How does an antibody grip a surface that mixes positive charge, negative charge and aromatic rings? Our site presents arginine and lysine side chains alongside glutamates and tyrosines, so a group that suits one patch may repel the next. It lies on a largely helical face of an HTH merR-type domain-containing protein from a Lachnospiraceae bacterium.

Here is the target: MESEYVSIGELVRITNCRYSTLKYYTEEGLLDFEQEEENLTRRFPRERAVGQVNEIQKLKKEGHNIAEIKDILR

And here is our starting antibody Fv: VH: EVKLVESGGDLVKPGGSLKLSCAASGFTFSSSAMSWVRQTPDKRLEWVATISSSGSSTYYPDSVKGRFTISRDNAKNTLYLQMSSLKSEDTAMYYCARNSDDDDNVIEYWGQGTTVTVSS VL: DIELTQSPSSLTVTAGEKVTMSCKSSQSLVDDDTDLSFLTWYQQKPGQPPKLLIYWASRRQSGVPDRFTGSGSGRDFTLTISSVQAEDLAVYYCQNSLNEILTFGAGTKLELK

The two are predicted to dock like this:
């Protein structure tokens, strides 16, 4: 199996999103992560995180704003 | 505690060259993008250059492109600005700046600055 | 390049008063991926370097007092100080943070009576 976790930097490369975009999605609860302690590096489950980003981007293309997307994806 | 200490500012003649240094401490230097921003005598702020954390990407406004080179030495925690073909309009206080971890286009910390004067 | 126009160029107020200042952009600063407006505010006190106050139009930097509020979106932005303190004497600059070509407004100077 490929690595089950990626860093935010690896996720930038995989999804072609800006770092600031992925950081904002994480803060808004749209992108799940794991963190052992508050000051440690966040780890993102690879398949889930990529799927979450792709779904957000699909909904944006369909004309939804972030507030609507948060309601849709709860 | 983040510290950014610039040095190398001087009085130079038009057409001259000068190299600025910035000693960084209190953070993981190699993980942050860094910038130079200058403040002209009329107190306007002008961005001068940005370099990525690894040093692989550099960005400049047209006003300094081809004359200024930003570089970094991550082993020495030092940021540099090589300036050449200096003009009177390059006279300013030059700030070393650390870009935000949240957004590379945002400047989170500024040094105290070093003064460059370009005059006959 | 994105031009930023700040107004007024200076203000004189009494401590405790509410202050507002404007930053207008020549282009929309909205990011389509996040719907955020990428506008940054800095404070520069006399004899000091600039200090980050607010980014993404309304997000306060850590350690910035609650009396500072950024608002607006798109092309029109406001910095509000709800009750001006003596230590708020400074020049306030806005900055385009939408792209890697960083541009600044000319600043608004805040003075106290």
């Amino acid at each position: 199996m490929e690595s089950e976790y990626v860093s935010i930097g690896e996720l930038v490369r995989i999804t072609n999103c800006r770092y600031s975009t992925l950081k904002y999605y994480t803060e808004e609860g749209l992108l799940d992560f794991e963190q052992e302690e508050e000051n440690l590096t966040r780890r993102f489950p690879r398949e889930r995180a990529v799927g979450q980003v792709n779904e957000i981007q699909k909904l944006k293309k369909e004309g939804h704003n972030i507030a609507e997307i948060k309601d849709i994806l709860r | 505690e983040v510290k950014l200490v610039e040095s190398g500012g001087d009085l130079v003649k038009p057409g001259g060259s000068l190299k600025l240094s910035c000693a960084a401490s209190g953070f993981t230097f190699s993980s942050s993008a860094m910038s130079w921003v200058r403040q002209t005598p009329d107190k306007r702020l002008e961005w001068v250059a940005t370099i990525s954390s690894s040093g692989s990407s550099t960005y400049y406004p047209d006003s300094v492109k081809g004359r200024f080179t930003i570089s970094r030495d991550n082993a020495k925690n030092t940021l540099y600005l090589q300036m050449s073909s200096l003009k009177s309009e390059d006279t300013a206080m030059y700030y070393c700046a650390r870009n935000s971890d949240d957004d590379d286009n945002v400047i989170e910390y500024w040094g105290q600055g070093t003064t460059v004067t370009v005059s006959s | 390049d994105i031009e930023l126009t700040q107004s007024p160029s200076s203000l004189t107020v009494t401590a405790g008063e509410k202050v507002t200042m404007s930053c207008k952009s020549s282009q929309s600063l909205v990011d389509d991926d996040t719907d955020l407006s990428f506008l940054t505010w800095y404070q520069q006190k006399p004899g000091q370097p600039p200090k980050l106050l607010i980014y993404w139009a309304s997000r306060r930097q850590s350690g910035v007092p609650d009396r500072f509020t950024g608002s607006g979106s798109g092309r029109d932005f406001t910095l509000t100080i709800s009750s001006v303190q003596a230590e708020d004497l400074a020049v306030y600059y806005c900055q385009n943070s939408l792209n890697e070509i960083l541009t600044f407004g000319a600043g608004t100077k805040l003075e106290l009576k």

Every structure and outcome you will see is computed, and none comes from a binding experiment. Numbering runs sequentially along each chain. Antibody residues are marked heavy or light, and all others belong to the target. Each candidate is compared with the parent sequence, the best design so far.

## Heavy 99, 101 and 102

We begin with heavy N99L+D101S+D102E, a predicted loss. In CDR-H3, heavy D102 forms a salt bridge with target K23 while sitting near the like-charged E27. The longer glutamate keeps that awkward neighbor and drops the bridge, which may outweigh a new backbone hydrogen bond between heavy S101 and Y19.

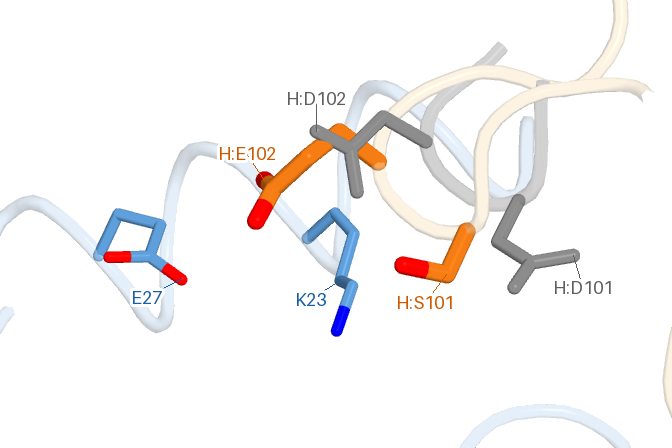
Heavy D102E and D101S near target K23 and E27, with old side chains gray, new ones orange and target residues blue. The close-ups each come from a single predicted structure, whose polar contacts are dashed; some don't hold up in repeat predictions, and the text doesn't count them.

## Threonines in CDR-H3

Heavy D101T+D102T with light F38L+L98F is computed to be unfavorable. The candidate gives up the acid that pairs with K23 and the ring that rests against R18. The model cannot place it reliably, so we have no new contacts to examine.

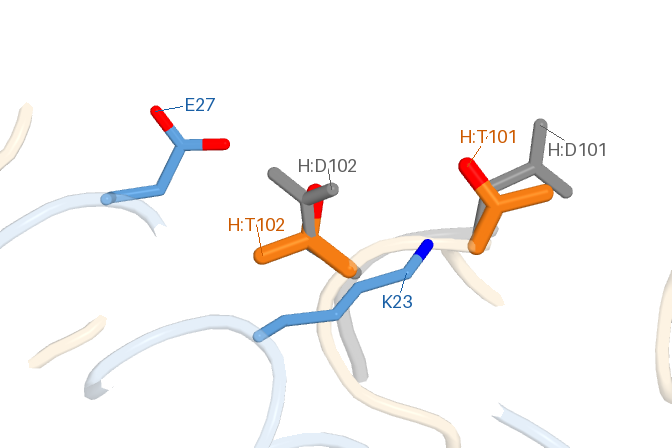
Heavy D102T and D101T beside target K23 and E27.

## Glutamate and lysine

The calculation disfavors heavy N99L+D102E with light L98K. This time heavy E102 keeps the K23 bridge, and light K98 adds a backbone hydrogen bond with R18. The contacts do not explain this result.

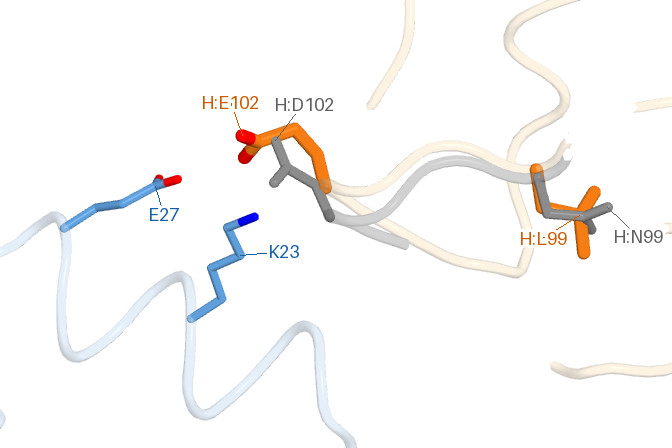
Heavy D102E and N99L, with target K23 and E27.

## Three CDR-L1 aspartates

Light D31M+D32W+D35H brings a large predicted loss and no dependable binding pose. In the parent, light D31 pairs with R18, light D35 pairs with K60, and light D32 makes a backbone hydrogen bond with K60. Lost charge or added bulk could be responsible.

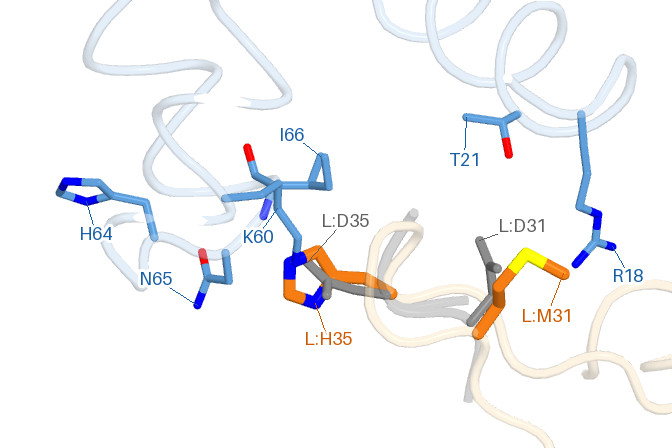
Light D35H and D31M, overlaid on the parent pose near target R18, K60 and N65.

## Glycines and a serine

Heavy D101G with light D32S+D35G is predicted to be advantageous, and becomes the parent sequence. Both light positions let go of the target, and the pose shifts. Heavy D102 leaves K23 and E27, while heavy S100 now hydrogen-bonds to K23 and, through backbone, to Y19. Smaller side chains may let the loops settle differently. Notice that even a salt bridge, like that of light D35, can be expendable.

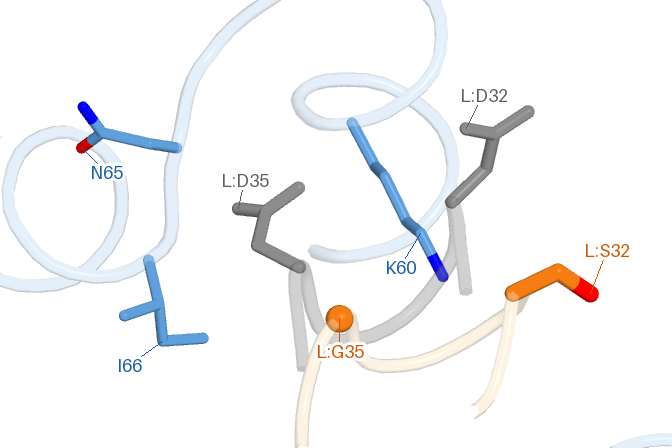
Light D35G and D32S, with target K60, N65 and I66.

## Three small residues

Heavy S52N+G101S with light S97A is strongly disfavored by the calculation, and its placement is uncertain. Heavy G101 only grazes Y19 in the parent, and the other two make no steady contact, so the interface offers little explanation.

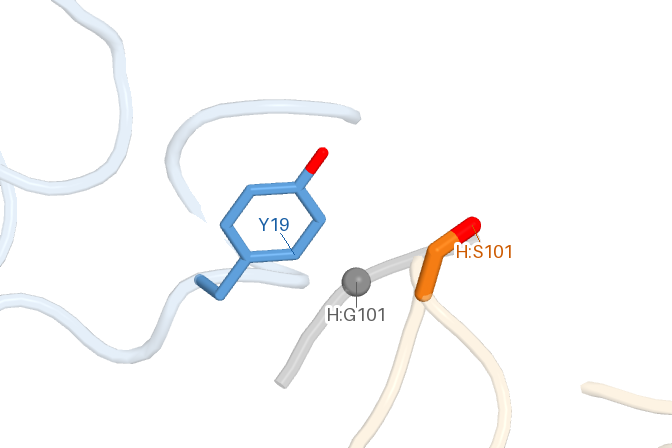
Heavy G101S next to target Y19.

## Loops and framework

For heavy R98K with light D33G+Y55N, the predicted loss is large and no reliable pose emerges. Light D33 now bridges both R18 and K60 and hydrogen-bonds to T21; glycine has no side chain for any of this. Framework residue light Y55 lies against E27 and hydrogen-bonds to it, a reach that asparagine probably lacks.

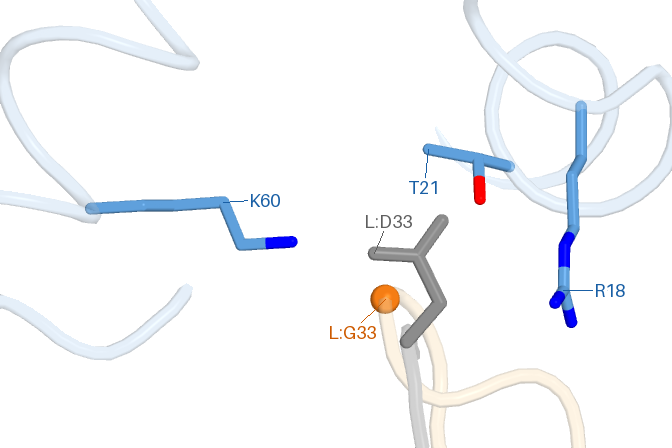
Light D33G among target R18, T21 and K60.

## Aspartate at heavy 101

Heavy G101D+V106T+I107L with light S37N is computed to be unfavorable. The restored aspartate packs against Y19, while the other three positions stay off the target. Heavy F27 and T28 pick up contacts, and light S62 loses a hydrogen bond to E38. No clear cause stands out.

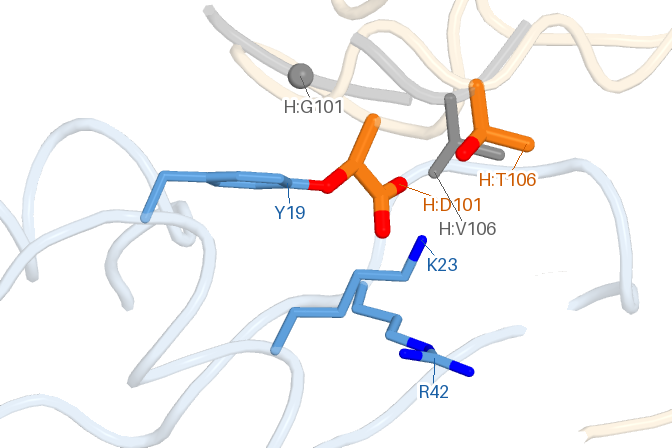
Heavy G101D and V106T, with target Y19, K23 and R42.

## Acids and serines

Heavy S31D+S100E+G101S+V106S gives a predicted gain, and we carry it forward. Heavy E100 lies against Y19 and K23 and forms a salt bridge with the lysine, as heavy D104 gives up its own. Heavy S101 packs on Y19, and heavy D31 in CDR-H1 pairs with R13. Well-placed acids plausibly help, though we cannot divide the credit. Remember that heavy G101S also appeared in a large predicted loss, in different company.

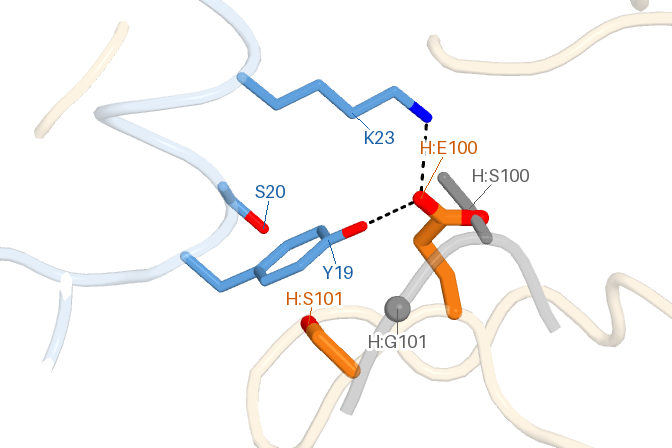
Heavy S100E and G101S beside target Y19, S20 and K23.

## Around target Y24

Light T34S+L36P+R59K is predicted to be severely damaging, leaving the pose unresolved. All three original side chains pack against Y24, and light R59 also bridges E27 and E28. Serine and proline probably cover the ring less well, and lysine keeps the charge without arginine's broad, flat tip.

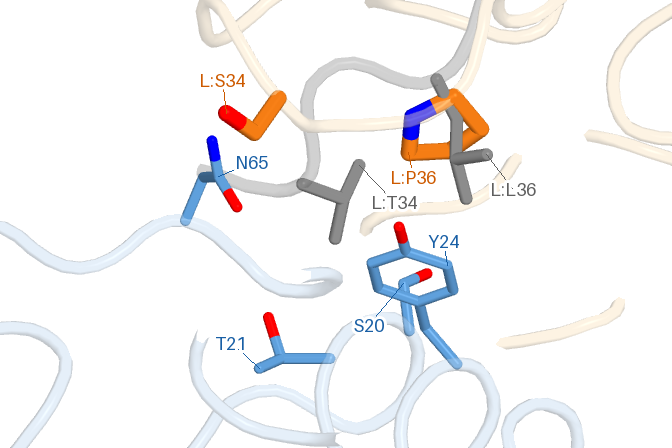
Light T34S and L36P, superimposed on the parent pose near target S20, T21 and Y24.

## Neutral replacements

With heavy D31N and light D31A+D33S, we see a large predicted loss and no trustworthy complex. These substitutions remove the acids that pair with R13, R18 and K60. Polarity alone seems a poor substitute for charge across this basic patch.

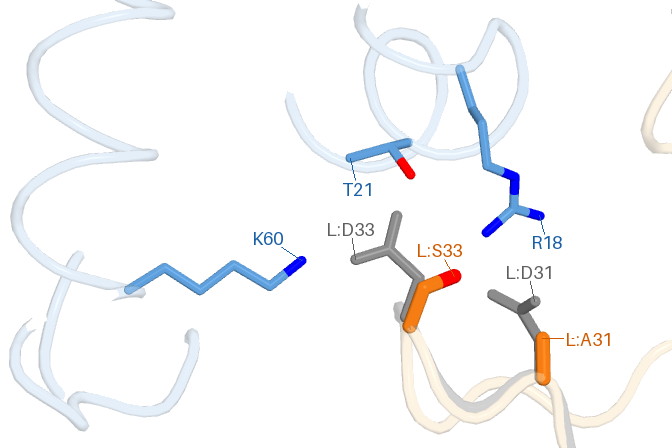
Light D33S and D31A, laid over the parent pose by target R18, T21 and K60.

## Aromatic side chains

The calculation strongly disfavors light D33F+T34A+Y55W and finds no convincing pose. Phenylalanine cannot balance R18 and K60, alanine offers less surface to T21 and Y24, and tryptophan lacks the hydroxyl that tyrosine can offer E27. Any of these might contribute.

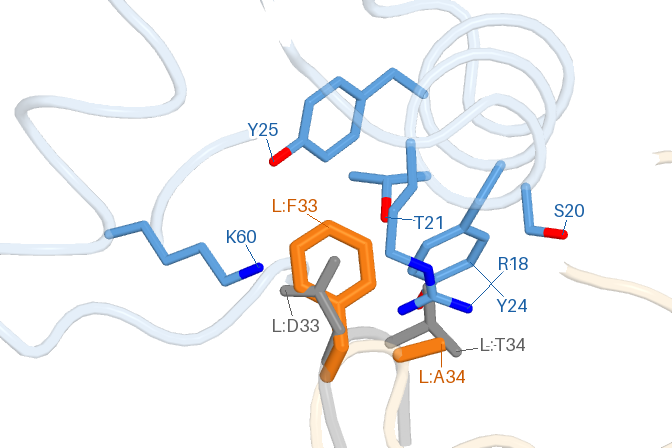
Light D33F and T34A on the parent pose, with target R18, T21, Y24 and K60.

## Methionine and glutamate

Heavy E100M with light D33E+L98K+I101P is a predicted loss. Methionine merely brushes Y19 and K23, and the salt bridge is gone. Light E33 holds R18 and T21 but releases K60. The two CDR-L3 positions make no steady contact, so the missing charge pairs are the likelier cause.

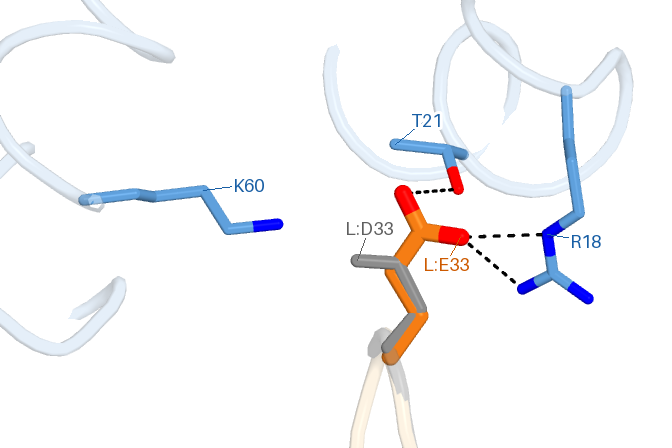
Light D33E with target R18, T21 and K60.

## Heavy 101 and 104, light 56

Heavy S101R+D104L with light W56I is computed to be highly unfavorable, with no secure placement. Light W56 in CDR-L2 spreads across S20, K23 and Y24, an area isoleucine is unlikely to cover. Heavy R101 may also bring unwelcome bulk and positive charge to the neighborhood of Y19 and K23.

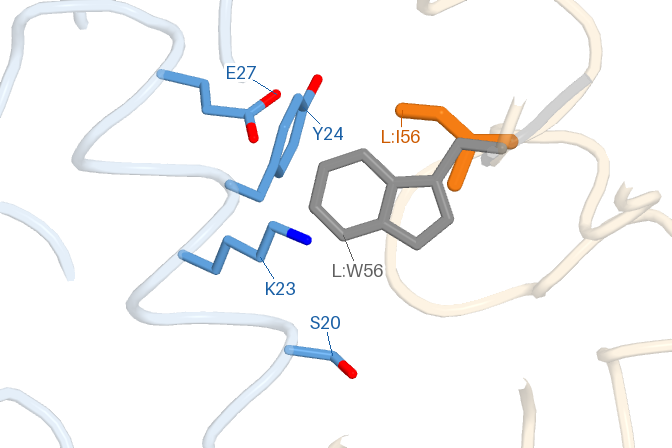
Light W56I, overlaid on the parent pose against target S20, K23, Y24 and E27.

## Asparagine at heavy 100

Heavy E100N+S101G with light D33E+S62K is predicted to be damaging. Heavy N100 trades the K23 salt bridge for hydrogen bonds, and heavy G101 makes only slight contact with Y19. New packing by light K62 on E38 and light W56 on E27 apparently cannot compensate. Light E33 again misses K60, suggesting that length matters as well as charge.

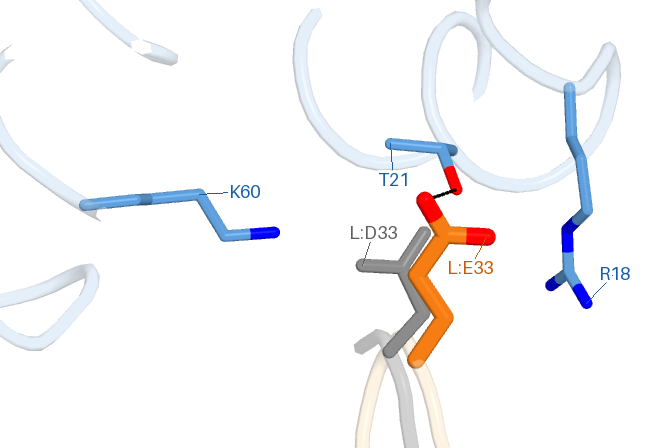
Light D33E alongside target R18, T21 and K60.

## Light 33, 55 and 62

A large predicted loss follows light D33N+Y55I+S62N, and the pose is again uncertain. Asparagine has roughly aspartate's shape without its charge, so it cannot form the bridges to R18 and K60. Isoleucine cannot hydrogen-bond to E27 as light Y55 does. We cannot separate these effects.

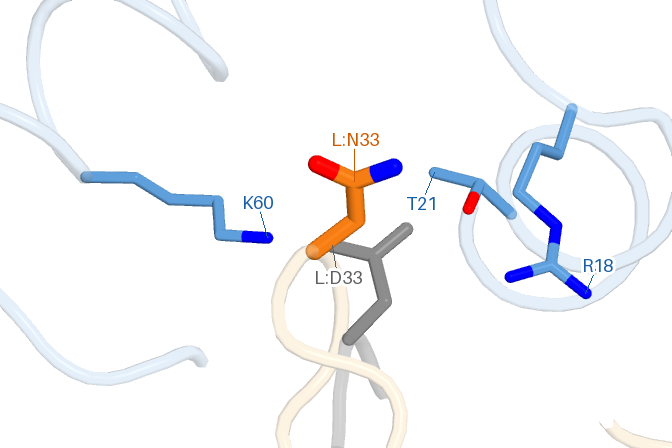
Light D33N near target R18, T21 and K60.

## Hydrophobic replacements

Heavy D31L+D104W with light Y55I is heavily disfavored by the calculation and cannot be placed with confidence. It removes the partners of R13 and E27, and puts a bulky ring where heavy D104 only skims S20. Added hydrophobic surface seems not to repay those polar contacts.

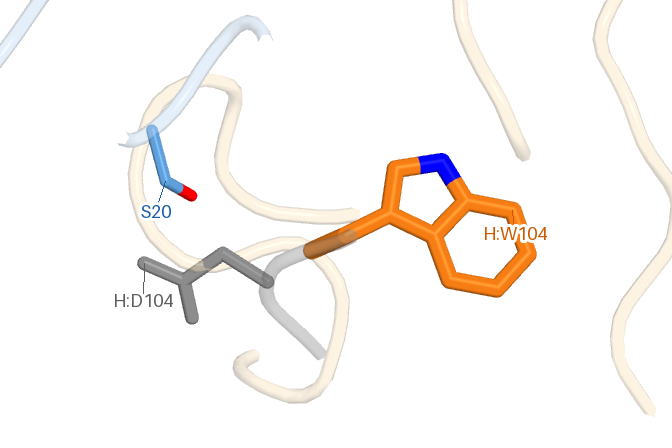
Heavy D104W, superimposed on the parent pose beside target S20.

## Heavy 33, 102 and 105

Heavy A33V+D102E+N105Y is computed to be favorable, and is kept. Heavy V33 and Y105 make no steady contact, and heavy E102 just brushes V12. However, heavy D103 gains a hydrogen bond to the backbone of Y19, which suggests an indirect effect on loop shape. Heavy D102E appeared in two predicted losses when it sat near E27; its surroundings are now different.

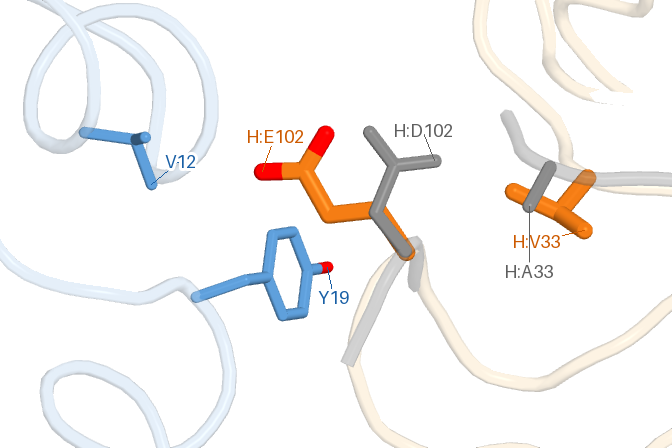
Heavy D102E and A33V, with target V12 and Y19.

## What this target wants

That candidate is the best overall, with a confidently modelled interface and a large predicted gain over the start: VH: EVKLVESGGDLVKPGGSLKLSCAASGFTFSDSVMSWVRQTPDKRLEWVATISSSGSSTYYPDSVKGRFTISRDNAKNTLYLQMSSLKSEDTAMYYCARNESEDDYSIEYWGQGTTVTVSS VL: DIELTQSPSSLTVTAGEKVTMSCKSSQSLVDSDTGLSFLTWYQQKPGQPPKLLIYWASRRQSGVPDRFTGSGSGRDFTLTISSVQAEDLAVYYCQNSLNEILTFGAGTKLELK

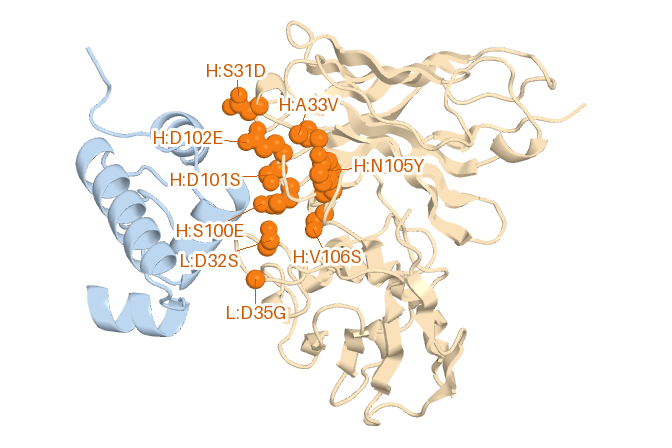
The final complex, with the target pale blue, the antibody pale orange and side chains that differ from the start as orange spheres.

Because substitutions always came in groups, our lessons about single positions are inferences. The predictions favor acids placed precisely against the target's basic residues: light D33 between R18 and K60, light D31 and heavy D103 at R18, and heavy E100 at K23. Heavy D103 also hydrogen-bonds to S20 and the backbone of Y19, while a small serine at heavy 101 rests on Y19.

Around Y24, they favor close packing from light T34, L36, W56 and R59, with light F38 nearby on S20. The acidic patch is met by light R59, which bridges E27 and E28, and by light Y55, which hydrogen-bonds to E27. Small residues are accepted at light 32 and 35.

The calculations argue against neutralizing or lengthening light D33, removing the charge at heavy 100, replacing light Y55, or trimming the side chains around Y24. Whether the resulting antibody really binds remains a question for experiment.